Side-chain swaps in a minibinder against an SRPBCC domain-containing protein

The starting design is a 64-residue minibinder whose two helices lie across the strands of an SRPBCC domain-containing protein from Phenylobacterium sp. All structures and binding changes here come from a computational model, not from measurement.

Target sequence: MEHRVGIQAPAEVIWEVLADLKSWEQWCKLYPKAAGEIRIGSVLDITLALPGRPEEEIHPTVLEWVPNEQLHWRLTMLGGLVKTTRFFEIETLAAESCIVSNGELIAGLIGPRLGKRMGRTIYRAFVQMNDDLKARAELLWQRRKD

Starting binder sequence: MRKKDLSEEEVLAIYRRMQERIEALRREVFAFYMAGRYDEGMRIARILFRARREMREFLEENEQ

Predicted structure:
Amino acid sequence: MEHRVGIQAPAEVIWEVLADLKSWEQWCKLYPKAAGEIRIGSVLDITLALPGRPEEEIHPTVLEWVPNEQLHWRLTMLGGLVKTTRFFEIETLAAESCIVSNGELIAGLIGPRLGKRMGRTIYRAFVQMNDDLKARAELLWQRRKD
Amino acid sequence: MRKKDLSEEEVLAIYRRMQERIEALRREVFAFYMAGRYDEGMRIARILFRARREMREFLEENEQ
Repeated sequence: MEHRVGIQAPAEVIWEVLADLKSWEQWCKLYPKAAGEIRIGSVLDITLALPGRPEEEIHPTVLEWVPNEQLHWRLTMLGGLVKTTRFFEIETLAAESCIVSNGELIAGLIGPRLGKRMGRTIYRAFVQMNDDLKARAELLWQRRKD
Repeated sequence: MRKKDLSEEEVLAIYRRMQERIEALRREVFAFYMAGRYDEGMRIARILFRARREMREFLEENEQ
């Protein structure tokens, strides 16, 4: 499950926004609080605010990351019955134009059923996050050019 | 770089091969992640980022 958006900013600007977890509360409706270090194996502290649901505290583990390019994390839920892999990927098209992929893989014993049941809600949340990221990154880039 | 050595047709063919390789690598990463084979997926993810970087550099050199 994946949403992609065009962002008119350099990859490094988009990454600055994405990698600064403490600032997520300023722009990201899906994750109103986030903390930790982006390092392989680090456990992050994140508040998840899916539309229409109570906020949840989640503690994903960072998998792979590359500055300006990608961040992947894994999360285990429901005692291991659901396992997810979150991905954020930045693909440069030109100097000030990127495509950002924002999505999640849902696996585990009951993962496919959960994905069918909640897929629309989760997808809309990724659309919203991409819109939030786009707005923040483009504003930041415009201010640097001014 | 020798931008004059490549026709538009050659540039497009190279770009499409790079895109195909990137997509194949990405599918492999996600297949490993779906299987819970995270270390294997992460190793391929590093290869994927290098392939994306190579494509970006190719596009920049041939944008004109």

On the binder's first helix, F30, Y33 and M34 cover a largely nonpolar patch around target L63, F87 and L105, while binder R26 pairs with target glutamates. On the second helix, Y38, M42, A45 and F49 rest against the target, and R46, R52 and R56 form salt bridges with target E64, E89 and E69, respectively. Each variant is made from the running best, initially this design, and compared with it.

Variant 1 combines A45S, E54A, R56N and E61V. Binder A45 touches target E64 and Q70, and R56 meets target E69 and T92, while E54 and E61 have no steady partners. Predicted affinity is about the same, and the swaps are not kept. S45 still hydrogen-bonds to target Q70, but N56 loses contact, suggesting that the salt bridge at this position is dispensable.

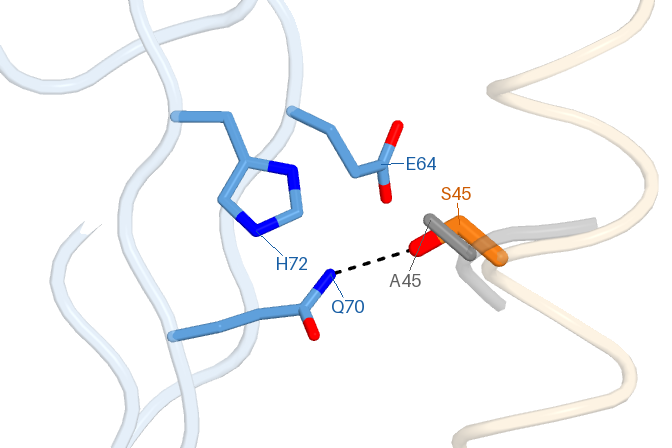
A45S is shown near target E64, Q70 and H72, with the old side chain gray, the new one orange and target residues blue. The close-ups each come from a single predicted structure, whose polar contacts are dashed; the description keeps to bonds found in a majority of the models.

Variant 2 makes R26F and R52L. Both arginines form salt bridges with target E89, and R26 also reaches target E2. The variant ranks worse. It cannot be placed reliably on the target, but nonpolar side chains would plausibly leave these carboxylates without partners.

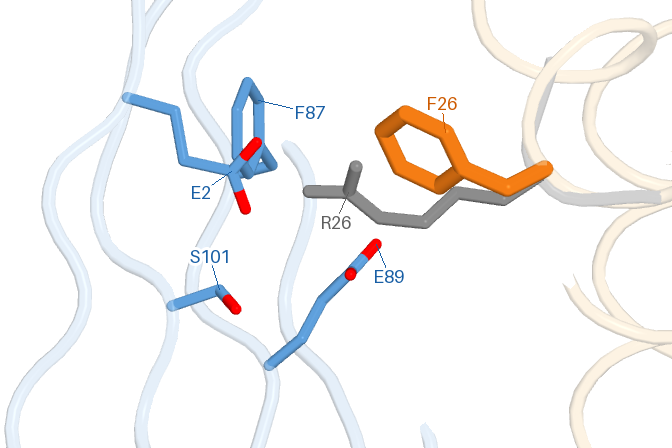
R26F is overlaid on the earlier pose beside target E2, F87 and E89.

Variant 3 carries Y33N and M34W. Binder Y33 lies against target L63, T85 and L105 and hydrogen-bonds to target H72, while M34 covers target L105, I106 and A107. The pair is expected to reduce affinity sharply. The binding arrangement is uncertain, and either the lost tyrosine ring or the bulky tryptophan could be responsible.

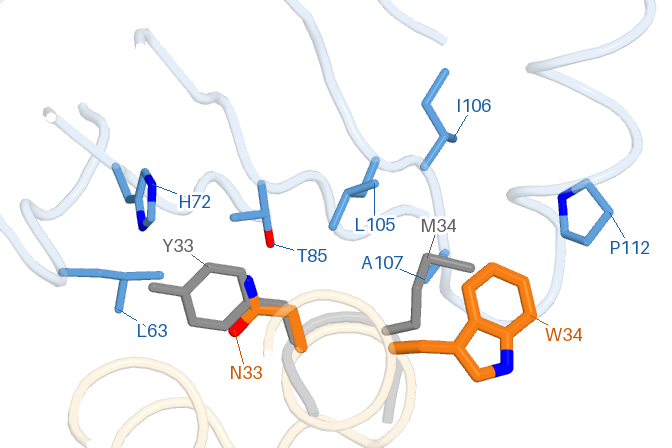
Y33N and M34W are overlaid on the earlier pose near target L63, H72, L105 and A107.

Variant 4 brings together Y33W, R46T, F49W and E63D. Besides the Y33 site, these involve R46, paired with target E64; F49, resting on target V66 and E69; and E63, which grazes target A94. It is predicted to bind far worse. No dependable complex emerges, though larger rings and a missing salt bridge are both possible causes.

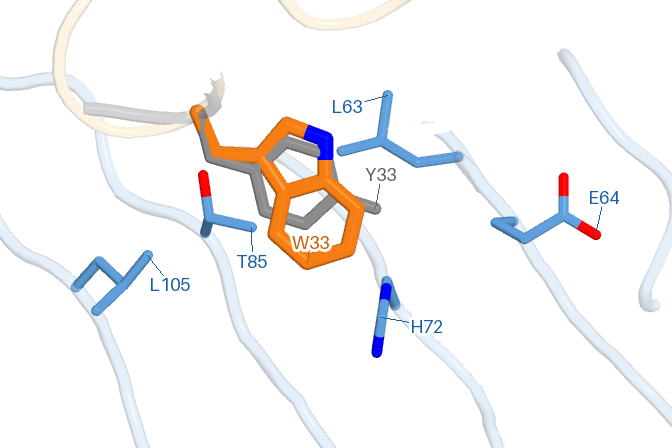
Y33W is superimposed on the earlier pose among target L63, H72, T85 and L105.

Variant 5 pairs R26Q with Y33W, changing the arginine at target E2 and E89 and the tyrosine at target H72. The calculation strongly disfavors it and leaves its placement unresolved. Glutamine lacks the charge and tryptophan cannot reproduce the tyrosine hydroxyl, so both sites may suffer.

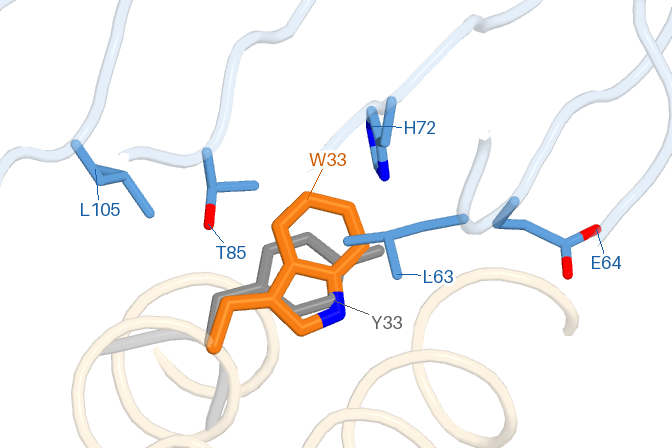
Y33W is laid onto the earlier pose near target L63, E64 and H72.

Variant 6 contains Y33F, M42N, A45G and F49Y. Binder Y33 hydrogen-bonds to target H72, M42 contacts target I40, L63 and E64, and A45 and F49 lie along target E64, V66 and E69. Predicted affinity is far lower, with no trustworthy contacts to inspect. The lost hydroxyl, reduced nonpolar packing and a helix-loosening glycine could each contribute.

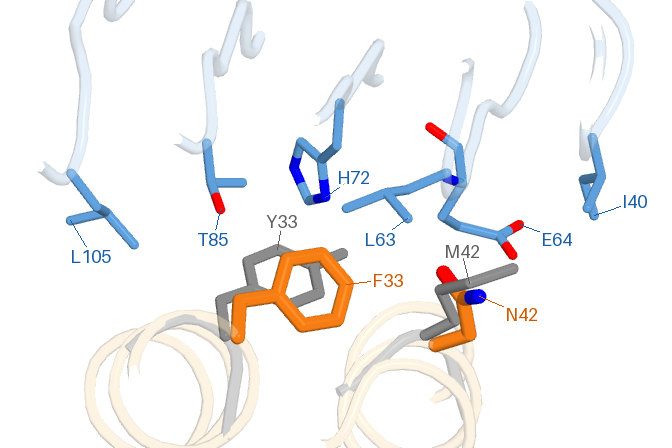
Y33F and M42N are overlaid on the earlier pose beside target I40, L63 and H72.

In variant 7, Y33I and F49V replace the rings lying on target H72 and V66, respectively. It ranks far worse. Its position on the target is uncertain, but short, branched side chains probably cover less surface, and they generally suit helices only moderately well.

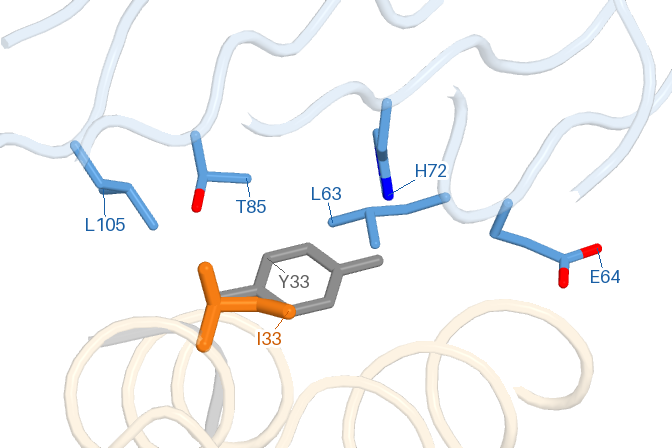
Y33I is superimposed on the earlier pose near target H72, T85 and L105.

Variant 8 introduces R26L and R56V, where the first arginine pairs with target E2 and E89 and the second with target E69. It is predicted to bind much worse, and no reliable arrangement is found. Since variant 1 tolerates losing R56, the lost charge at binder position 26 is the likelier cause.

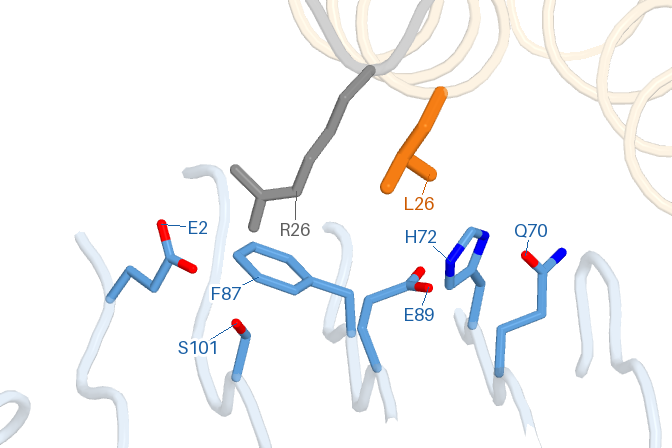
R26L is shown with target E2, F87 and E89.

Variant 9 makes F49H and L59R. Binder F49 rests on target V66 and E69, while L59 only brushes target L93. The swaps are expected to enhance affinity greatly, and this becomes the running best. H49 keeps the ring's packing and adds a hydrogen bond to target E69, and R59 hydrogen-bonds to the backbone of target T92. Both appear to supply polar partners that the old side chains could not, though their contributions cannot be separated.

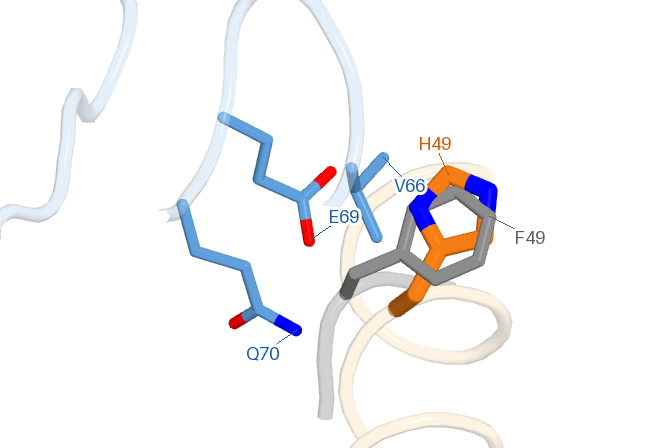
F49H is shown beside target V66, E69 and Q70.

Variant 10 carries R56D and E60V. Binder R56 pairs with target E69, and E60 has no lasting contact. The ranking is essentially unchanged, so the running best stands. D56 merely grazes target T92, and binder R59 trades its hydrogen bond for packing against target L93. Again the position 56 salt bridge seems to matter little.

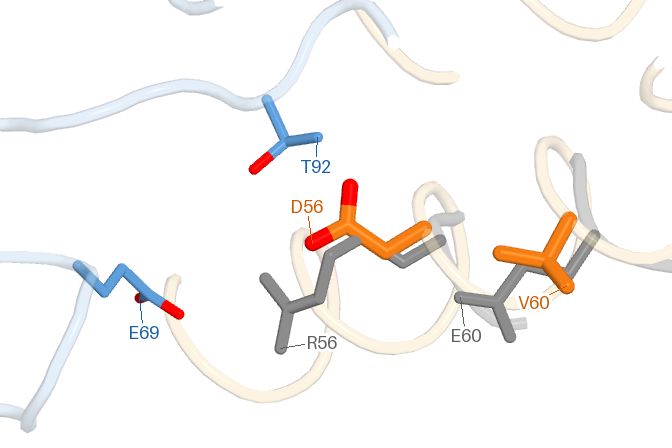
R56D and E60V are shown with target E69 and T92.

Variant 11 combines Y38R and A45F. Binder Y38 lies against target L63 and R74, and A45 against target E64. Predicted affinity is much lower. The complex is too uncertain to read, but an arginine could repel target R74, and phenylalanine may crowd the alanine's site.

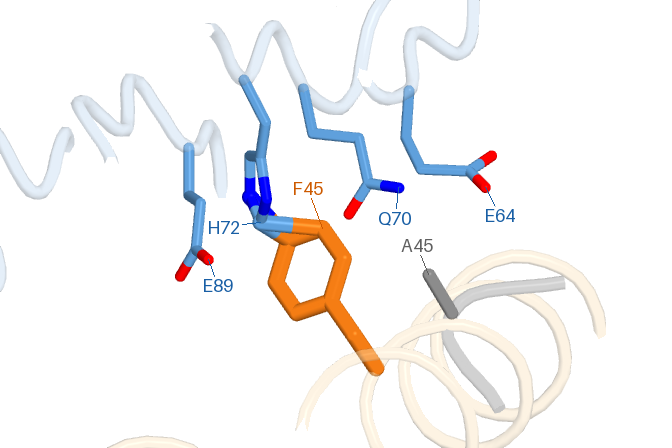
A45F is shown among target E64, Q70, H72 and E89.

Variant 12 pairs A45F with R46G, changing neighbors that both contact target E64. It ranks far worse. F45 touches target E64, V66, Q70 and H72, but G46 has no salt bridge, binder H49 loses its hold on target E69, and binder R52 loses a hydrogen bond to target Q70. The ring may gain its contacts by displacing useful polar ones, and glycine may also weaken the helix.

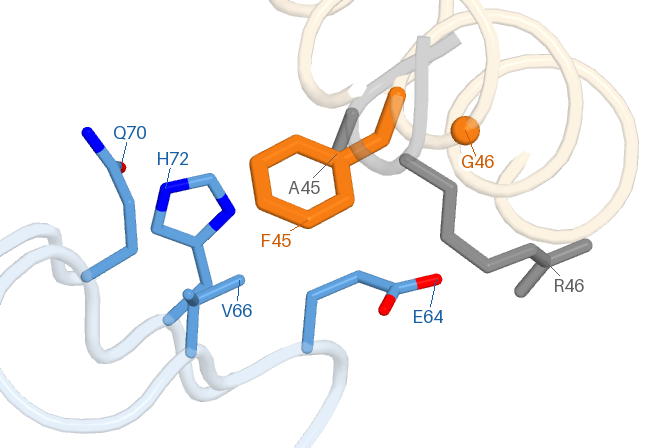
A45F and R46G are shown near target E64, V66, Q70 and H72.

Variant 13 makes E8P, M18L, M55R and R56D. Of the old residues, only R56 has a steady partner, target E69. The calculation favors this variant, and all four swaps enter the running best. Binder R55 and R52 both gain salt bridges to target E91, and binder R59 now packs against target T92, which D56 only skims. P8 and L18 make no steady contact. Engaging target E91 is a plausible source of the gain, although no variant isolates it.

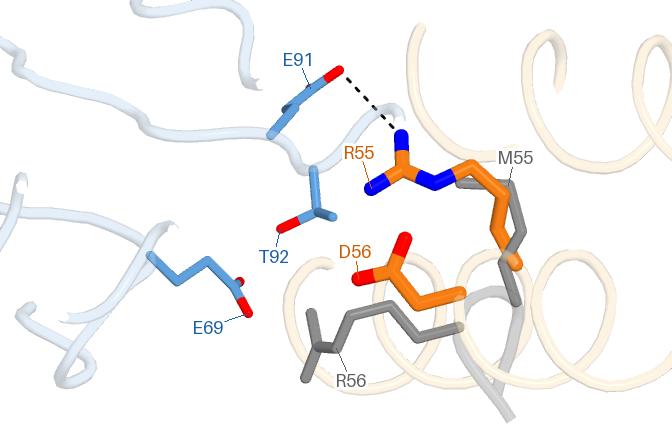
M55R and R56D are shown with target E69, E91 and T92.

Variant 14 carries R26H and D56L. Binder R26 bridges target E2 and E89 despite the nearby positive charge of target R4, and D56 skims target T92. It is predicted to bind worse. H26 touches target F87 and hydrogen-bonds to target E89, while L56 stays peripheral. Binder F30 gains packing, but Y33 and R59 lose some. A hydrogen bond apparently does not replace the arginine's salt bridges.

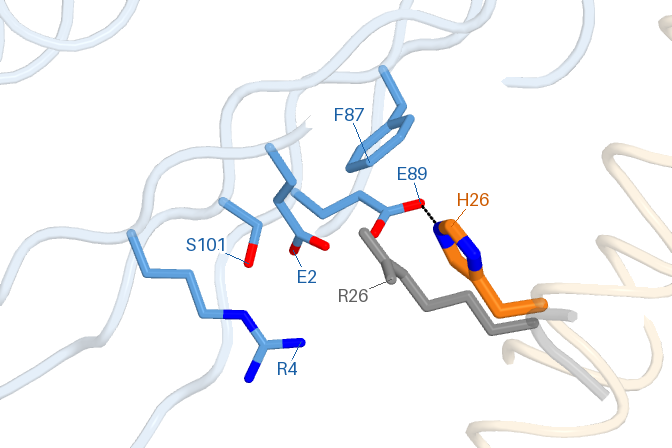
R26H is shown among target E2, R4, F87 and E89.

Variant 15 contains Q19A, E23R, M34F and H49I. Binder Q19 and E23 lightly touch target E91 and R4, respectively, M34 spans target L105 to A107, and H49 engages target V66 and E69. The set is expected to reduce affinity substantially. A19 and R23 have no steady partners, F34 retains only target A107, and I49 only target V66. Binder R52 also loses target E69, and R59 its packing on target T92. Thinner nonpolar coverage and the abandoned glutamate probably both count.

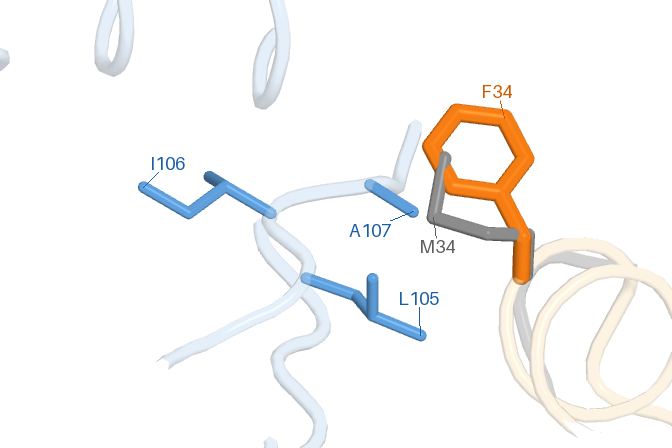
M34F is shown beside target L105, I106 and A107.

Variant 16 makes L48T and Q64L. Binder L48 grazes target Q70, and the terminal Q64 has no steady contact. Predicted affinity is higher, making this the running best. Neither new residue holds the target, and although binder R52 gains packing against target E91, the contacts do not clearly explain the result.

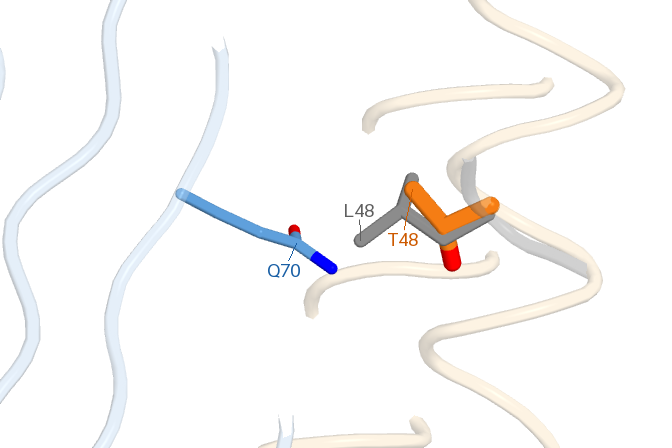
L48T is shown near target Q70.

Variant 17 introduces H49N and R59H, replacing residues that hydrogen-bond to target E69 and the target T92 backbone. It is disfavored by the calculation. Both replacements make only glancing contacts, binder E23 loses a salt bridge to target R4, and binder M42 and R52 lose some packing. Polarity alone seems insufficient when the side chains are shorter.

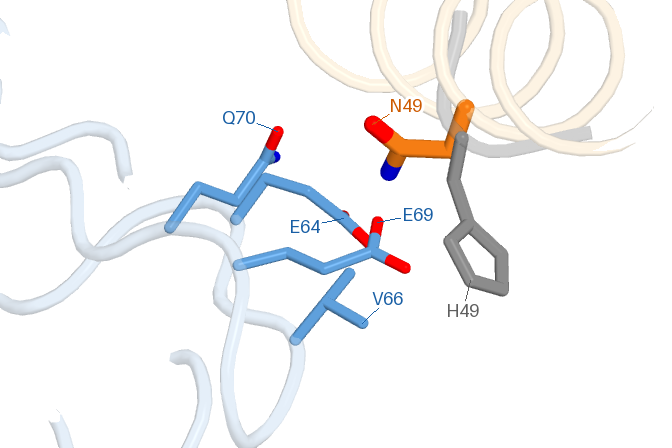
H49N is shown with target E64, V66, E69 and Q70.

Variant 18 combines Y15F, Y38R, M42L and R59K. Binder Y15 brushes target T92, R59 hydrogen-bonds to that residue, and Y38 and M42 cover target I40, L63, E64 and R74. It ranks far worse and cannot be placed with confidence. Repulsion between binder R38 and target R74 would fit variant 11 too, but the other swaps may share the cost.

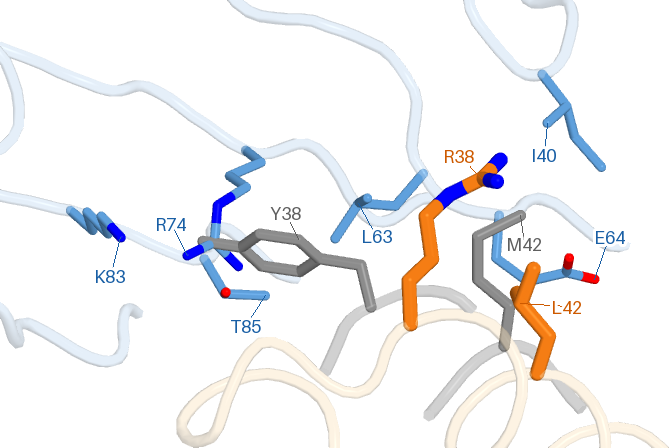
Y38R and M42L are overlaid on the earlier pose near target I40, L63, E64 and R74.

The best design overall is variant 16, which carries E8P, M18L, L48T, F49H, M55R, R56D, L59R and Q64L. It is predicted to bind far better than the start, and its interface is modelled with confidence.

Final binder sequence: MRKKDLSPEEVLAIYRRLQERIEALRREVFAFYMAGRYDEGMRIARITHRARRERDEFREENEL

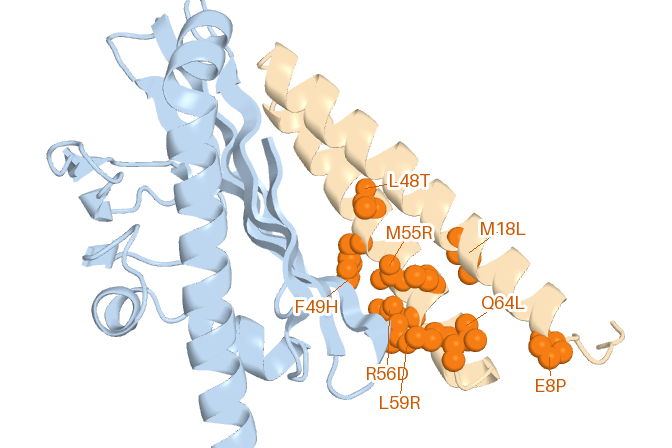
The whole final complex is shown with the target pale blue, the binder pale orange and the side chains that differ from the start as orange spheres.

The predictions favor a binder that covers this target's nonpolar patch and offers long, positive side chains to the surrounding glutamates. Binder F30, Y33, M34, Y38 and M42 supply the aromatic and flexible nonpolar cover, with Y33 also hydrogen-bonding to target H72. Arginine suits binder position 26 near target E2 and E89, position 46 near target E64, position 52 among target E69, E89 and E91, and position 55 near target E91. A histidine at 49 combines packing with a hydrogen bond, an arginine at 59 reaches the target backbone, and binder E23 complements target R4. Position 45 appears best kept small, whereas 56 does not need its positive charge.

The calculation disfavors variants that replace binder Y33 or R26, put arginine at 38, put phenylalanine at 45, introduce glycine at 45 or 46, or remove the ring at 49. Because every variant carries several swaps, these preferences are inferences from recurring patterns.